A helical minibinder against the HEPN domain-containing protein pEK499-p136

The starting design is a 65-residue minibinder that lays two helices across a largely helical surface of its target, the pEK499-p136 HEPN domain-containing protein from Oceanospirillales. Every structure and every judgment of binding here comes from computation rather than experiment.

Target sequence: MDYENVVRDFAKRTRKNLEYIEQGKKEGNEVYEITHLINSCLGLLVLPHENYINSIPTTSLDKLKDQGWVVPQTINGTQPNDLKDLIRLLRNGVAHCNIAFTADSESKLDTLKIWNTQPRSGEKTWETELGFEELRSILFKFSDLILEHSEHDQTSDKL

Starting binder sequence: SKMSKKAKKIYEKAVKAWEEYQDALGKAYDKAEKEGMKEAAKKSNKLAEEFFEKFMPLWKEFLSN

Predicted complex (target, then binder):
């Protein structure tokens, strides 16, 4: 109950604020989109307790694509098997600041690399590169999952 | 897994910082529909930078406990 209510609150607040940030961008205002996206990852991916992360469904990557998820390309290391693995990999990368930004030919920030390492060696065990809209799409889909799951739990007898 | 008392206290500080940031961010954008998006965007950028600077030391401390 306690950590599920906190994670639902994180999802509601993050979703609302990402929508406002997108609106500001669309209206041509200066928005630090990357900072806002990283902060959203901290709330949605990093802050949730490990018990919640362990409860994430093991939906296959193919099924995720059928459901409209962006599935990140693995550019180094081993591809995740399912949604739970994917979220854990993203969480671990962000939580440890294993993040690098790239820029396009106009020196505008374009993509984000996120990776995991082997604790002792530092060797990369997984790496992806995402456009900001791709990361944003993943965050919206994950927030949908959190909010849908919480609605089912509100029928009460499962806890 | 069970967190130590110290780790739990640090975690609660990180959650509180996140909640305060989200509340402030929401208020800035709620005002934008009346007062304009330019000032709301500027405030939101500052809030985001301040939150990141506050959160990351807490999280690094949490991870070391």
């Amino acid at each position: 109950m306690d950590y599920e209510n906190v994670v639902r609150d994180f999802a509601k607040r993050t979703r609302k604020n990402l929508e406002y940030i997108e609106q500001g961008k669309k209206e041509g205002n200066e928005v630090y989109e990357i900072t806002h996206l990283i902060n959203s990852c901290l709330g949605l991916l990093v802050l949730p307790h490990e018990n919640y992360i362990n409860s994430i469904p093991t939906t296959s990557l193919d099924k995720l694509k059928d459901q409209g998820w962006v599935v990140p390309q693995t550019i180094n290391g081993t591809q995740p098997n399912d949604l739970k693995d994917l979220i854990r990999l993203l969480r671990n990368g962000v939580a440890h600041c294993n993040i690098a930004f790239t820029a396009d030919s106009e020196s505008k920030l374009d993509t984000l690399k996120i990776w995991n390492t082997q604790p002792r060696s530092g060797e990369k065990t997984w790496e992806t590169e995402l456009g900001f809209e791709e990361l944003r799409s993943i965050l919206f889909k994950f927030s949908d999952l959190i909010l849908e799951h919480s609605e089912h739990d509100q029928t009460s007898d499962k806890l | 897994s069970k967190m130590s008392k110290k780790a739990k206290k640090i975690y609660e500080k990180a959650v509180k910082a996140w909640e305060e940031y989200q509340d402030a961010l929401g208020k800035a954008y709620d005002k934008a529909e009346k007062e304009g998006m330019k000032e709301a965007a500027k405030k939101s950028n500052k809030l985001a930078e301040e939150f990141f600077e506050k959160f990351m030391p807490l999280w690094k401390e949490f991870l070391s406990n």

The binder's first helix sets Trp18 against target Phe10, Asn39, Gly43 and Leu47, then continues past target Arg13, Asn17 and Tyr20. On its second helix, Asn45 hydrogen-bonds to target His36 and the backbone of the preceding loop, while Phe52, Phe55, Met56 and Trp59 cover a hydrophobic patch that includes target Ile38, Leu42, Val46 and Leu47. Each mutant carries one or more replacements in the binder and is compared with its parent, the incumbent, which is the best design up to that point.

Replacing Gly26 with Glu in the first helix makes predicted binding stronger. The glycine has no consistent partner, whereas the glutamate forms a salt bridge with target Arg13, and binder Trp18 trades its contact with target Asn39 for one with the same arginine. The added charge pairing plausibly accounts for the gain, and this mutant becomes the incumbent.

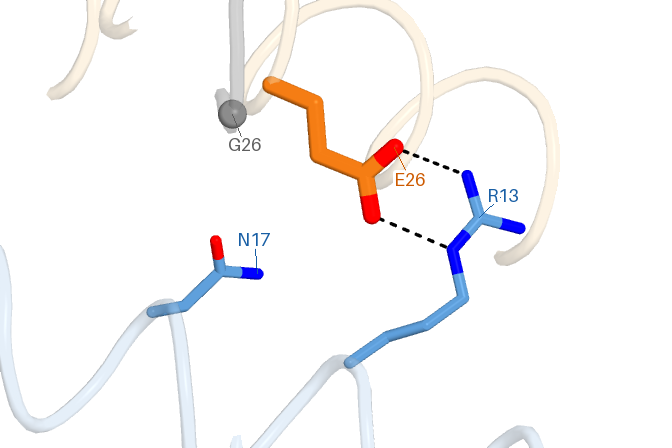
Gly26 to Glu beside target Arg13 and Asn17, with the old residue gray, the new one orange and the target's residues blue. Only one of the repeated predictions is pictured each time, with dashes for its possible hydrogen bonds; some don't hold up in repeat predictions, and the text doesn't count them.

Val15 to Asp, also in the first helix, gives a much poorer predicted binder. Valine rests against target Leu47, while aspartate only grazes that residue and target Phe10. A carboxylate is costly to remove from water, and these nonpolar neighbors probably offer it nothing in return.

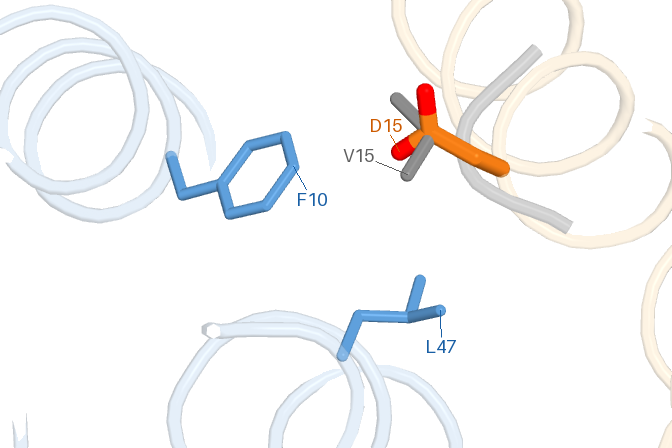
Val15 to Asp, with target Phe10 and Leu47.

The combination of Val15 to Ser, Gln22 to Leu and Glu49 to Asp is computed to be strongly unfavorable. Ser15 loses the valine's close contact with target Leu47. Leu22 stays against target Arg13 and exchanges a hydrogen bond to target Asn17 for contact with Phe10, while Asp49, on the second helix, still meets target Tyr32. A polar residue at position 15 is again a suspect, although the three effects cannot be separated.

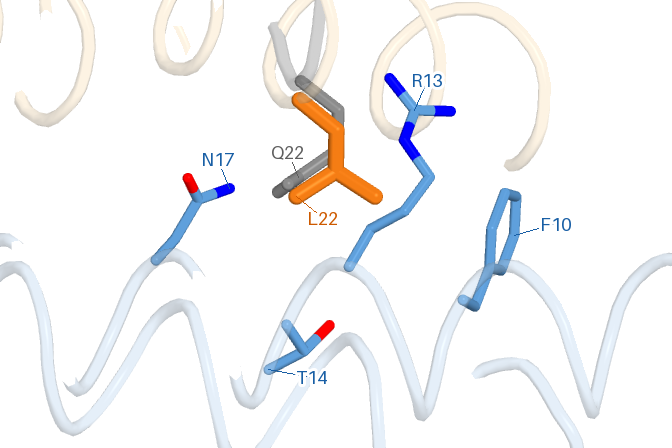
Gln22 to Leu, with target Phe10, Arg13, Thr14 and Asn17.

Together, Asp23 to Glu, Ala41 to Leu and Phe52 to Pro leave predicted binding about the same. On the second helix, Leu41 nestles among target Tyr20, Ile21, Gly24, Asn29 and Val31, a site that alanine scarcely reaches. However, Glu23 loses the salt bridge to target Arg13, and Pro52 meets target Asn39 instead of Ile38 and Leu42. Gains and losses may cancel, and the incumbent stands.

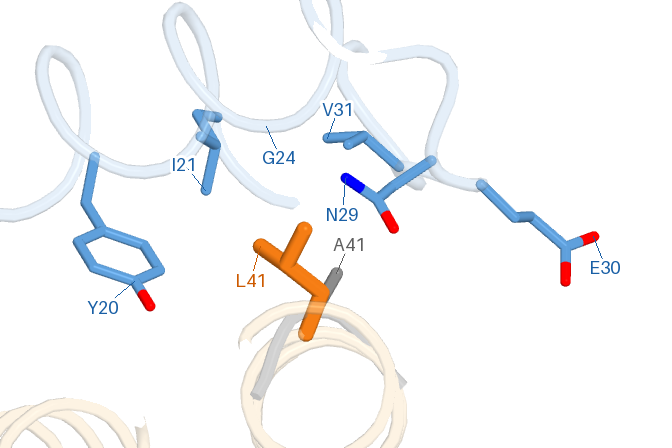
Ala41 to Leu, with target Tyr20, Ile21, Gly24, Asn29, Glu30 and Val31.

Trp18 to Tyr yields a better predicted binder. The smaller ring keeps the contacts with target Phe10, Gly43 and Leu47 and adds a hydrogen bond to target Thr14. Nearby, binder Val15 gains contact with target Val6, and binder Glu19 with target Phe10, although target Arg13 loses both the ring contact and its salt bridge to binder Glu26. Tyrosine seems to suit a mostly nonpolar site that also offers a hydroxyl partner, and Tyr18 joins Glu26 in the incumbent.

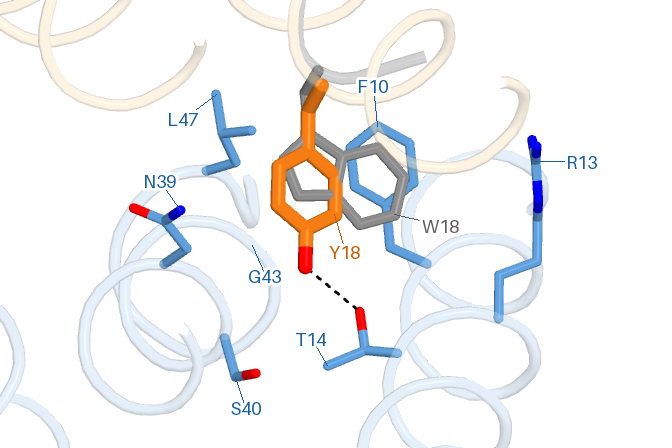
Trp18 to Tyr, with target Phe10, Arg13, Thr14, Gly43 and Leu47 among the residues shown.

Combining Glu19 to Met, Gln22 to Ala and Phe52 to Tyr is expected to hurt considerably. Met19 remains against target Phe10 and removes a negative charge near target Asp9, and Tyr52 preserves contact with target Ile38 and Leu42. Ala22, though, loses the hydrogen bond to target Asn17, and binder Val15 and Met56 part from target Val6 and Cys97, respectively. Several small losses may add up, but no single replacement can be blamed.

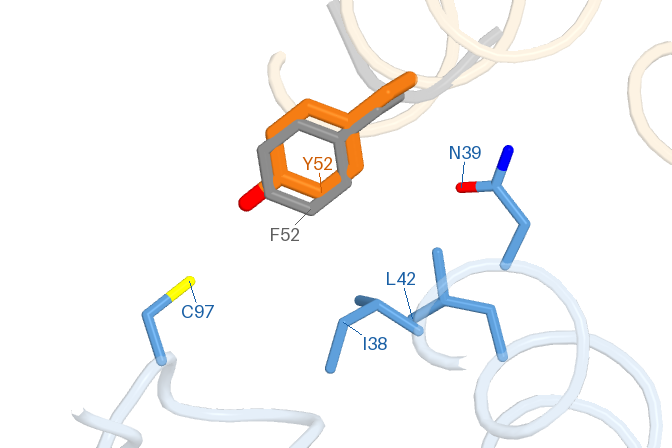
Phe52 to Tyr, with target Ile38, Asn39, Leu42 and Cys97.

Val15 to Met is computed to be roughly neutral. The incumbent's valine touches target Met1, Val6 and Phe10; methionine keeps the latter two and reaches target Tyr3 and Leu47. The site apparently tolerates a longer hydrophobic side chain without rewarding it, and valine stays.

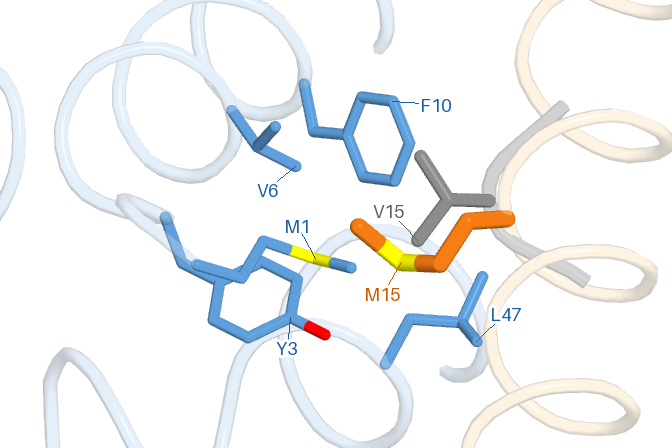
Val15 to Met, with target Met1, Tyr3, Val6, Phe10 and Leu47.

With Leu25 to Ser, in the first helix, predicted binding is much weaker. Leucine lies against target Asn17, and serine hydrogen-bonds to it instead. The new bond probably cannot repay the lost packing, even though the partner is polar.

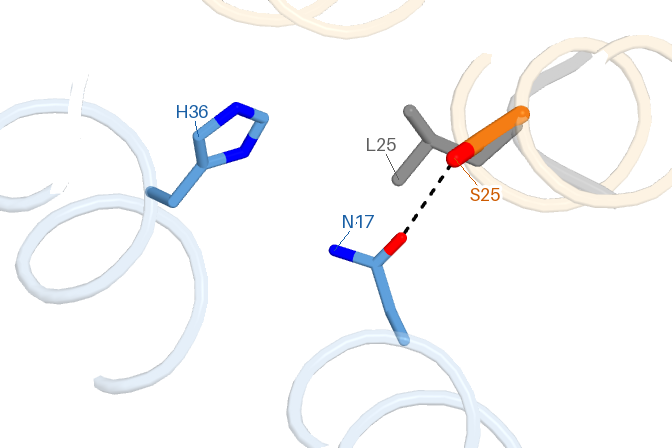
Leu25 to Ser, with target Asn17 and His36.

Gln22 to Trp makes a far poorer predicted binder. The indole leans on target Arg13 and Asn17 but lacks the glutamine's hydrogen bond to the latter. Binder Val15 also loses target Phe10, and binder Tyr18 loses its bond to target Thr14, which suggests that the bulky ring disturbs the seating of the first helix.

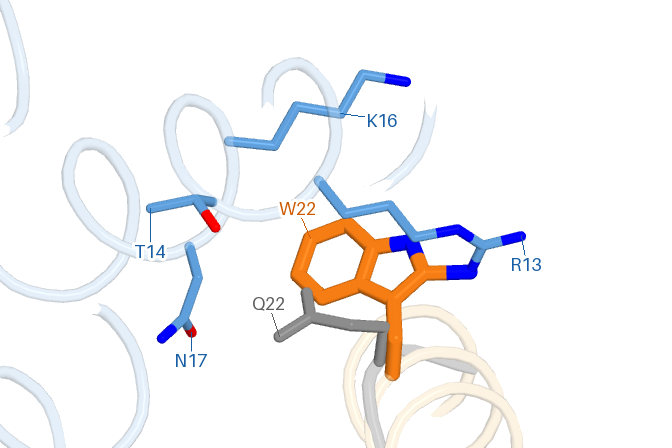
Gln22 to Trp, with target Arg13, Thr14, Lys16 and Asn17.

Predicted binding is essentially unchanged by Glu12 to Ile. This first-helix glutamate touches target Met1, whereas isoleucine finds no lasting partner. That contact with the end of the target chain appears to matter little, and the replacement is not carried forward.

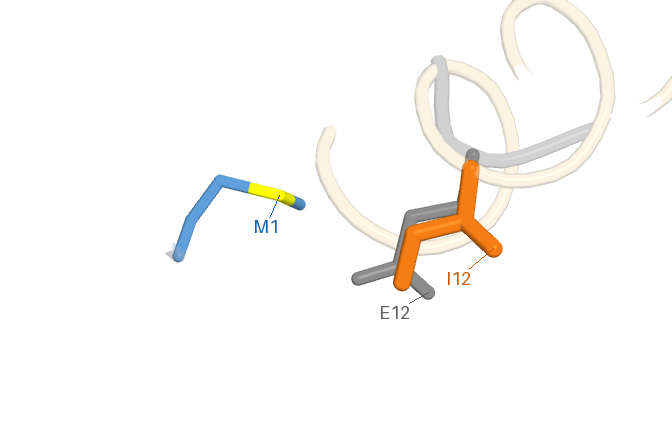
Glu12 to Ile, with target Met1.

Trp59 to Val, late in the second helix, is computed to be highly unfavorable. Tryptophan spans target Val46, Leu47 and Ala95, but valine reaches only Ala95. Hydrophobic character alone seems insufficient where a broad side chain is needed to cover the patch.

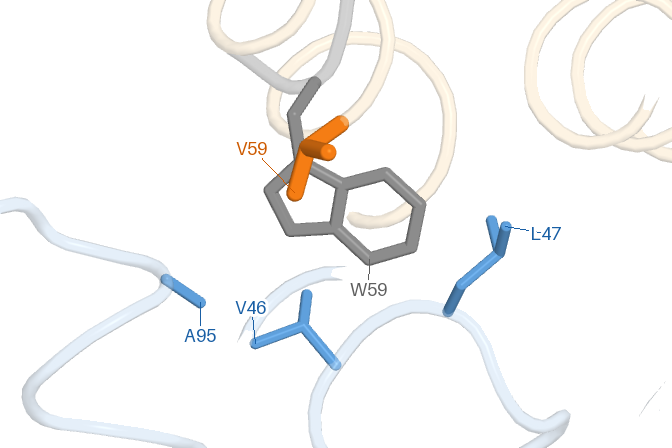
Trp59 to Val, with target Val46, Leu47 and Ala95.

Glu19 to Phe is expected to hurt. It removes the like-charge pairing with target Asp9, and binder Glu26 regains its salt bridge to target Arg13. Yet the ring settles against Asp9 and abandons target Phe10, and this placement of a nonpolar group beside a carboxylate may outweigh the electrostatic gains.

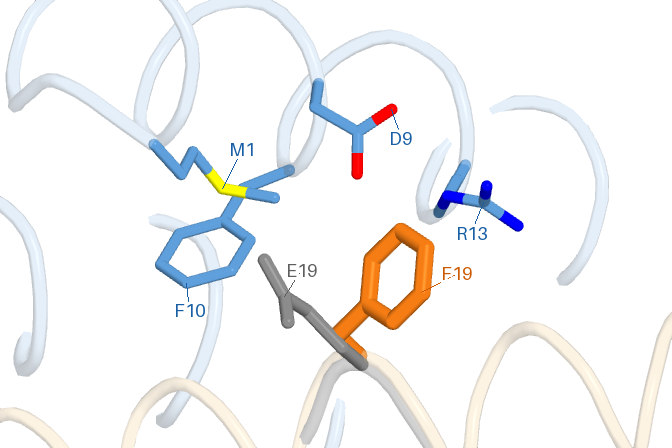
Glu19 to Phe, with target Met1, Asp9, Phe10 and Arg13.

A mutant carrying Tyr18 to Trp, Asp23 to Ser and Phe52 to Tyr has weaker predicted binding. Trp18 gives up the hydrogen bond to target Thr14, and Ser23 offers target Arg13 a hydrogen bond in place of a salt bridge, although binder Glu26 now pairs with that arginine. Tyr52 keeps the phenylalanine's contacts. The result agrees with the earlier preference for tyrosine at position 18 without isolating it.

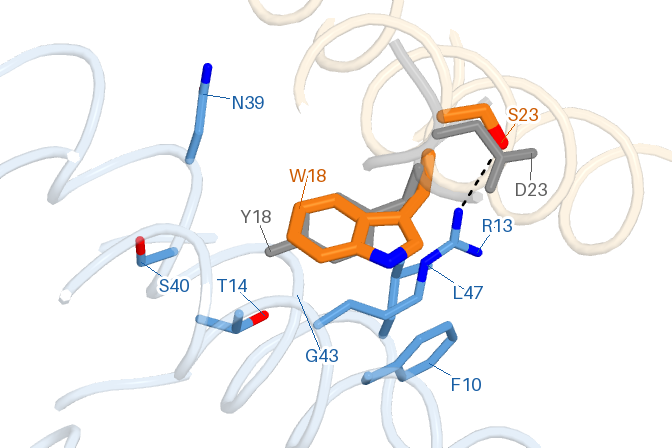
Tyr18 to Trp and Asp23 to Ser, with target residues including Phe10, Arg13, Thr14, Asn39 and Leu47.

Phe55 to Ala, in the second helix, weakens predicted binding greatly. The ring bridges target Leu42 and Leu47, while alanine merely brushes Leu42, and binder Phe52 loses that leucine too. Uncovering this hydrophobic surface is the likely cost, and the return of the salt bridge from binder Glu26 to target Arg13 does not offset it.

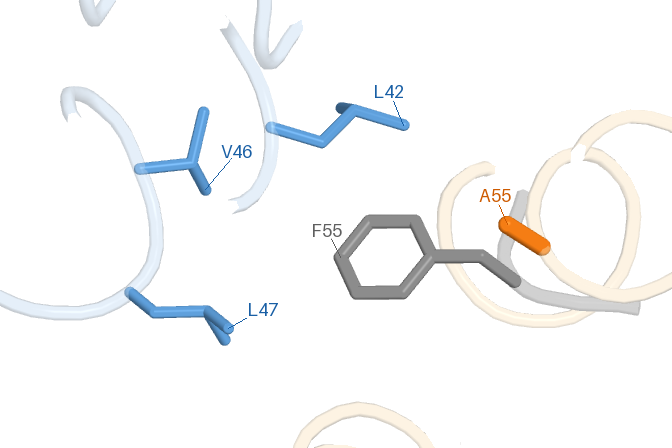
Phe55 to Ala, with target Leu42, Val46 and Leu47.

Val15 to Asn, Ala41 to Gly and Ser44 to Asp together produce a much poorer predicted binder. In the incumbent, Val15 meets target Met1, Val6 and Phe10, while Ala41 and Ser44 only skim the target. The mutant cannot be placed reliably on the target, so there are no new contacts to explain the result.

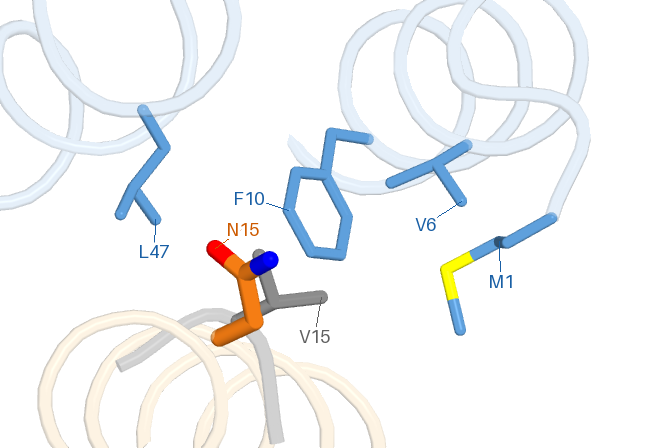
Val15 to Asn, with target Met1, Val6, Phe10 and Leu47.

The set Tyr11 to Gln, Met37 to Arg and Phe55 to Asn is expected to hurt severely. Gln11, on the first helix, retains the hydrogen bond to the backbone of target Leu47 but loses the ring's packing against target Tyr3 and Leu47. On the second helix, Arg37 forms a salt bridge with target Glu27 while leaving Gln23 and Gly24, and Asn55 has no stable partner. The loss of two aromatic rings around Leu47 is a plausible cause, consistent with Phe55 to Ala.

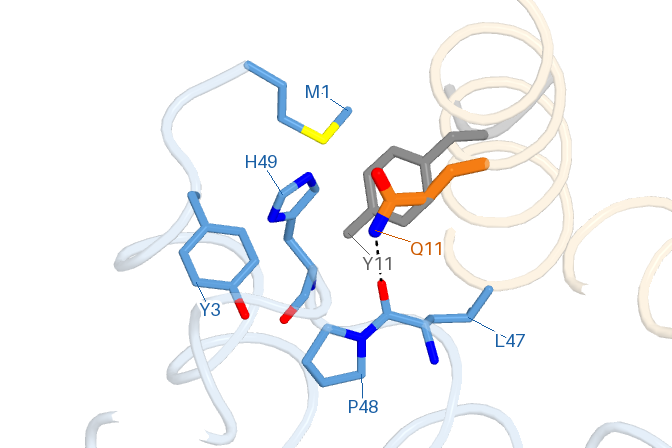
Tyr11 to Gln, with target Met1, Tyr3, Leu47, Pro48 and His49.

When Glu19 to Ala, Asp23 to Met and Phe51 to Ile are combined, predicted binding is far weaker. Ala19 and Ile51 still touch target Phe10 and Asn39, respectively, but Met23 forfeits the salt bridge to target Arg13. Despite some new packing elsewhere, binder Gln22 parts from that arginine, binder Asn45 loses its bond to target His36, and binder Phe52 leaves target Ile38. The losses span both helices and cannot be assigned to one replacement.

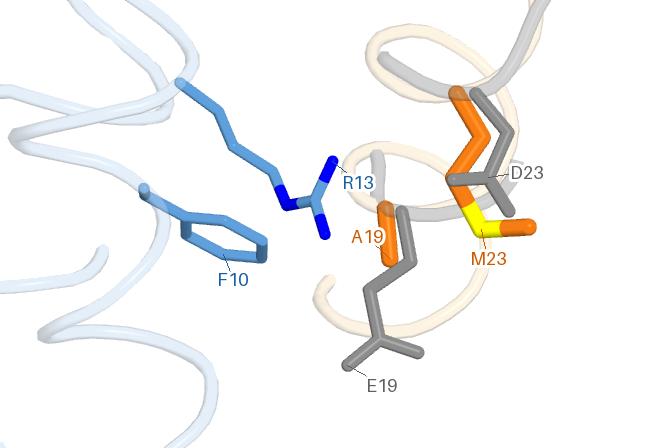
Glu19 to Ala and Asp23 to Met, with target Phe10 and Arg13.

Ala14 to Phe, Asn45 to Phe and Ala48 to Tyr are jointly computed to be very unfavorable. In the incumbent, Ala14 hardly reaches target Leu47, Asn45 hydrogen-bonds to target His36 and the backbone of Glu30 and Tyr32, and Ala48 fits against target Thr35 and His36. The mutant has no trustworthy bound arrangement, so crowding by the rings and loss of the asparagine's bonds remain conjectures.

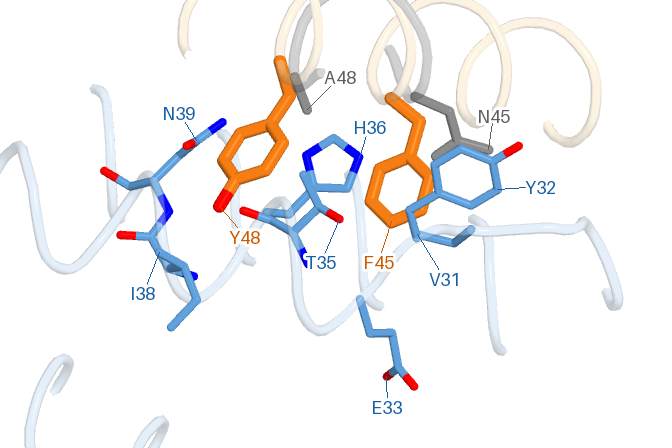
Asn45 to Phe and Ala48 to Tyr, laid onto the incumbent's pose, with target residues including Val31, Tyr32, Thr35, His36 and Asn39.

The mutant with Gln22 to Leu, Ala41 to Met and Phe52 to His is a better predicted binder and becomes the incumbent. Leu22 gives up the bond to target Asn17 and lies against target Phe10 and Arg13. Met41 extends to target Ile21, Gly24, Asn29 and Val31, and His52 trades packing against target Ile38 and Leu42 for a hydrogen bond to Asn39. Binder Glu26 also recovers its salt bridge to target Arg13. Added nonpolar contact may contribute, but the credit belongs to the set, since Leu22 and a larger residue at position 41 each appear in earlier mutants that bring no improvement.

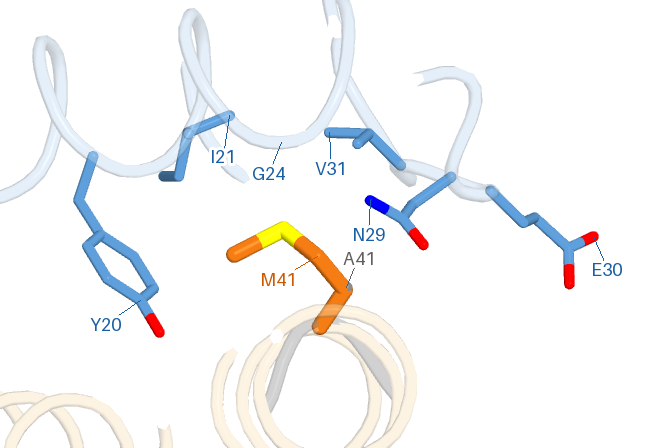
Ala41 to Met, with target Tyr20, Ile21, Gly24, Asn29, Glu30 and Val31.

This incumbent is the best design overall, carrying Trp18 to Tyr, Gln22 to Leu, Gly26 to Glu, Ala41 to Met and Phe52 to His. Its predicted binding is far stronger than that of the starting design, and its interface is modelled with confidence.

Final binder sequence: SKMSKKAKKIYEKAVKAYEEYLDALEKAYDKAEKEGMKEAMKKSNKLAEEFHEKFMPLWKEFLSN

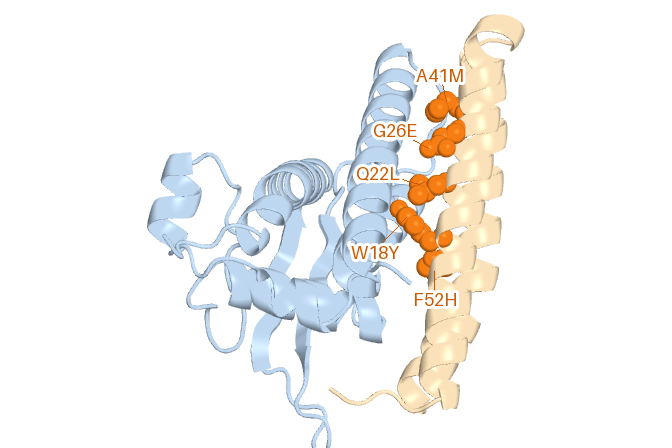
The whole final complex, with the target pale blue, the binder pale orange and the side chains that differ from the start as orange spheres.

The predictions favor a binder that covers the target's hydrophobic surface around Phe10, Leu42, Val46 and Leu47. On the binder, that means large aromatic residues at positions 55 and 59, and probably 11, valine or methionine at 15, and tyrosine at 18, where it can also hydrogen-bond to target Thr14. They favor leucine at 25 against target Asn17, and an acidic residue at 26, perhaps also at 23, facing target Arg13. Evidence from combined replacements alone supports binder Leu22, Met41 and His52 as a group, and suggests keeping a hydrogen-bonding Asn45 and a small Ala48 near target His36. The predictions disfavor a charged or polar residue at binder position 15, phenylalanine at 19, tryptophan at 22, and small side chains at 25, 55 or 59.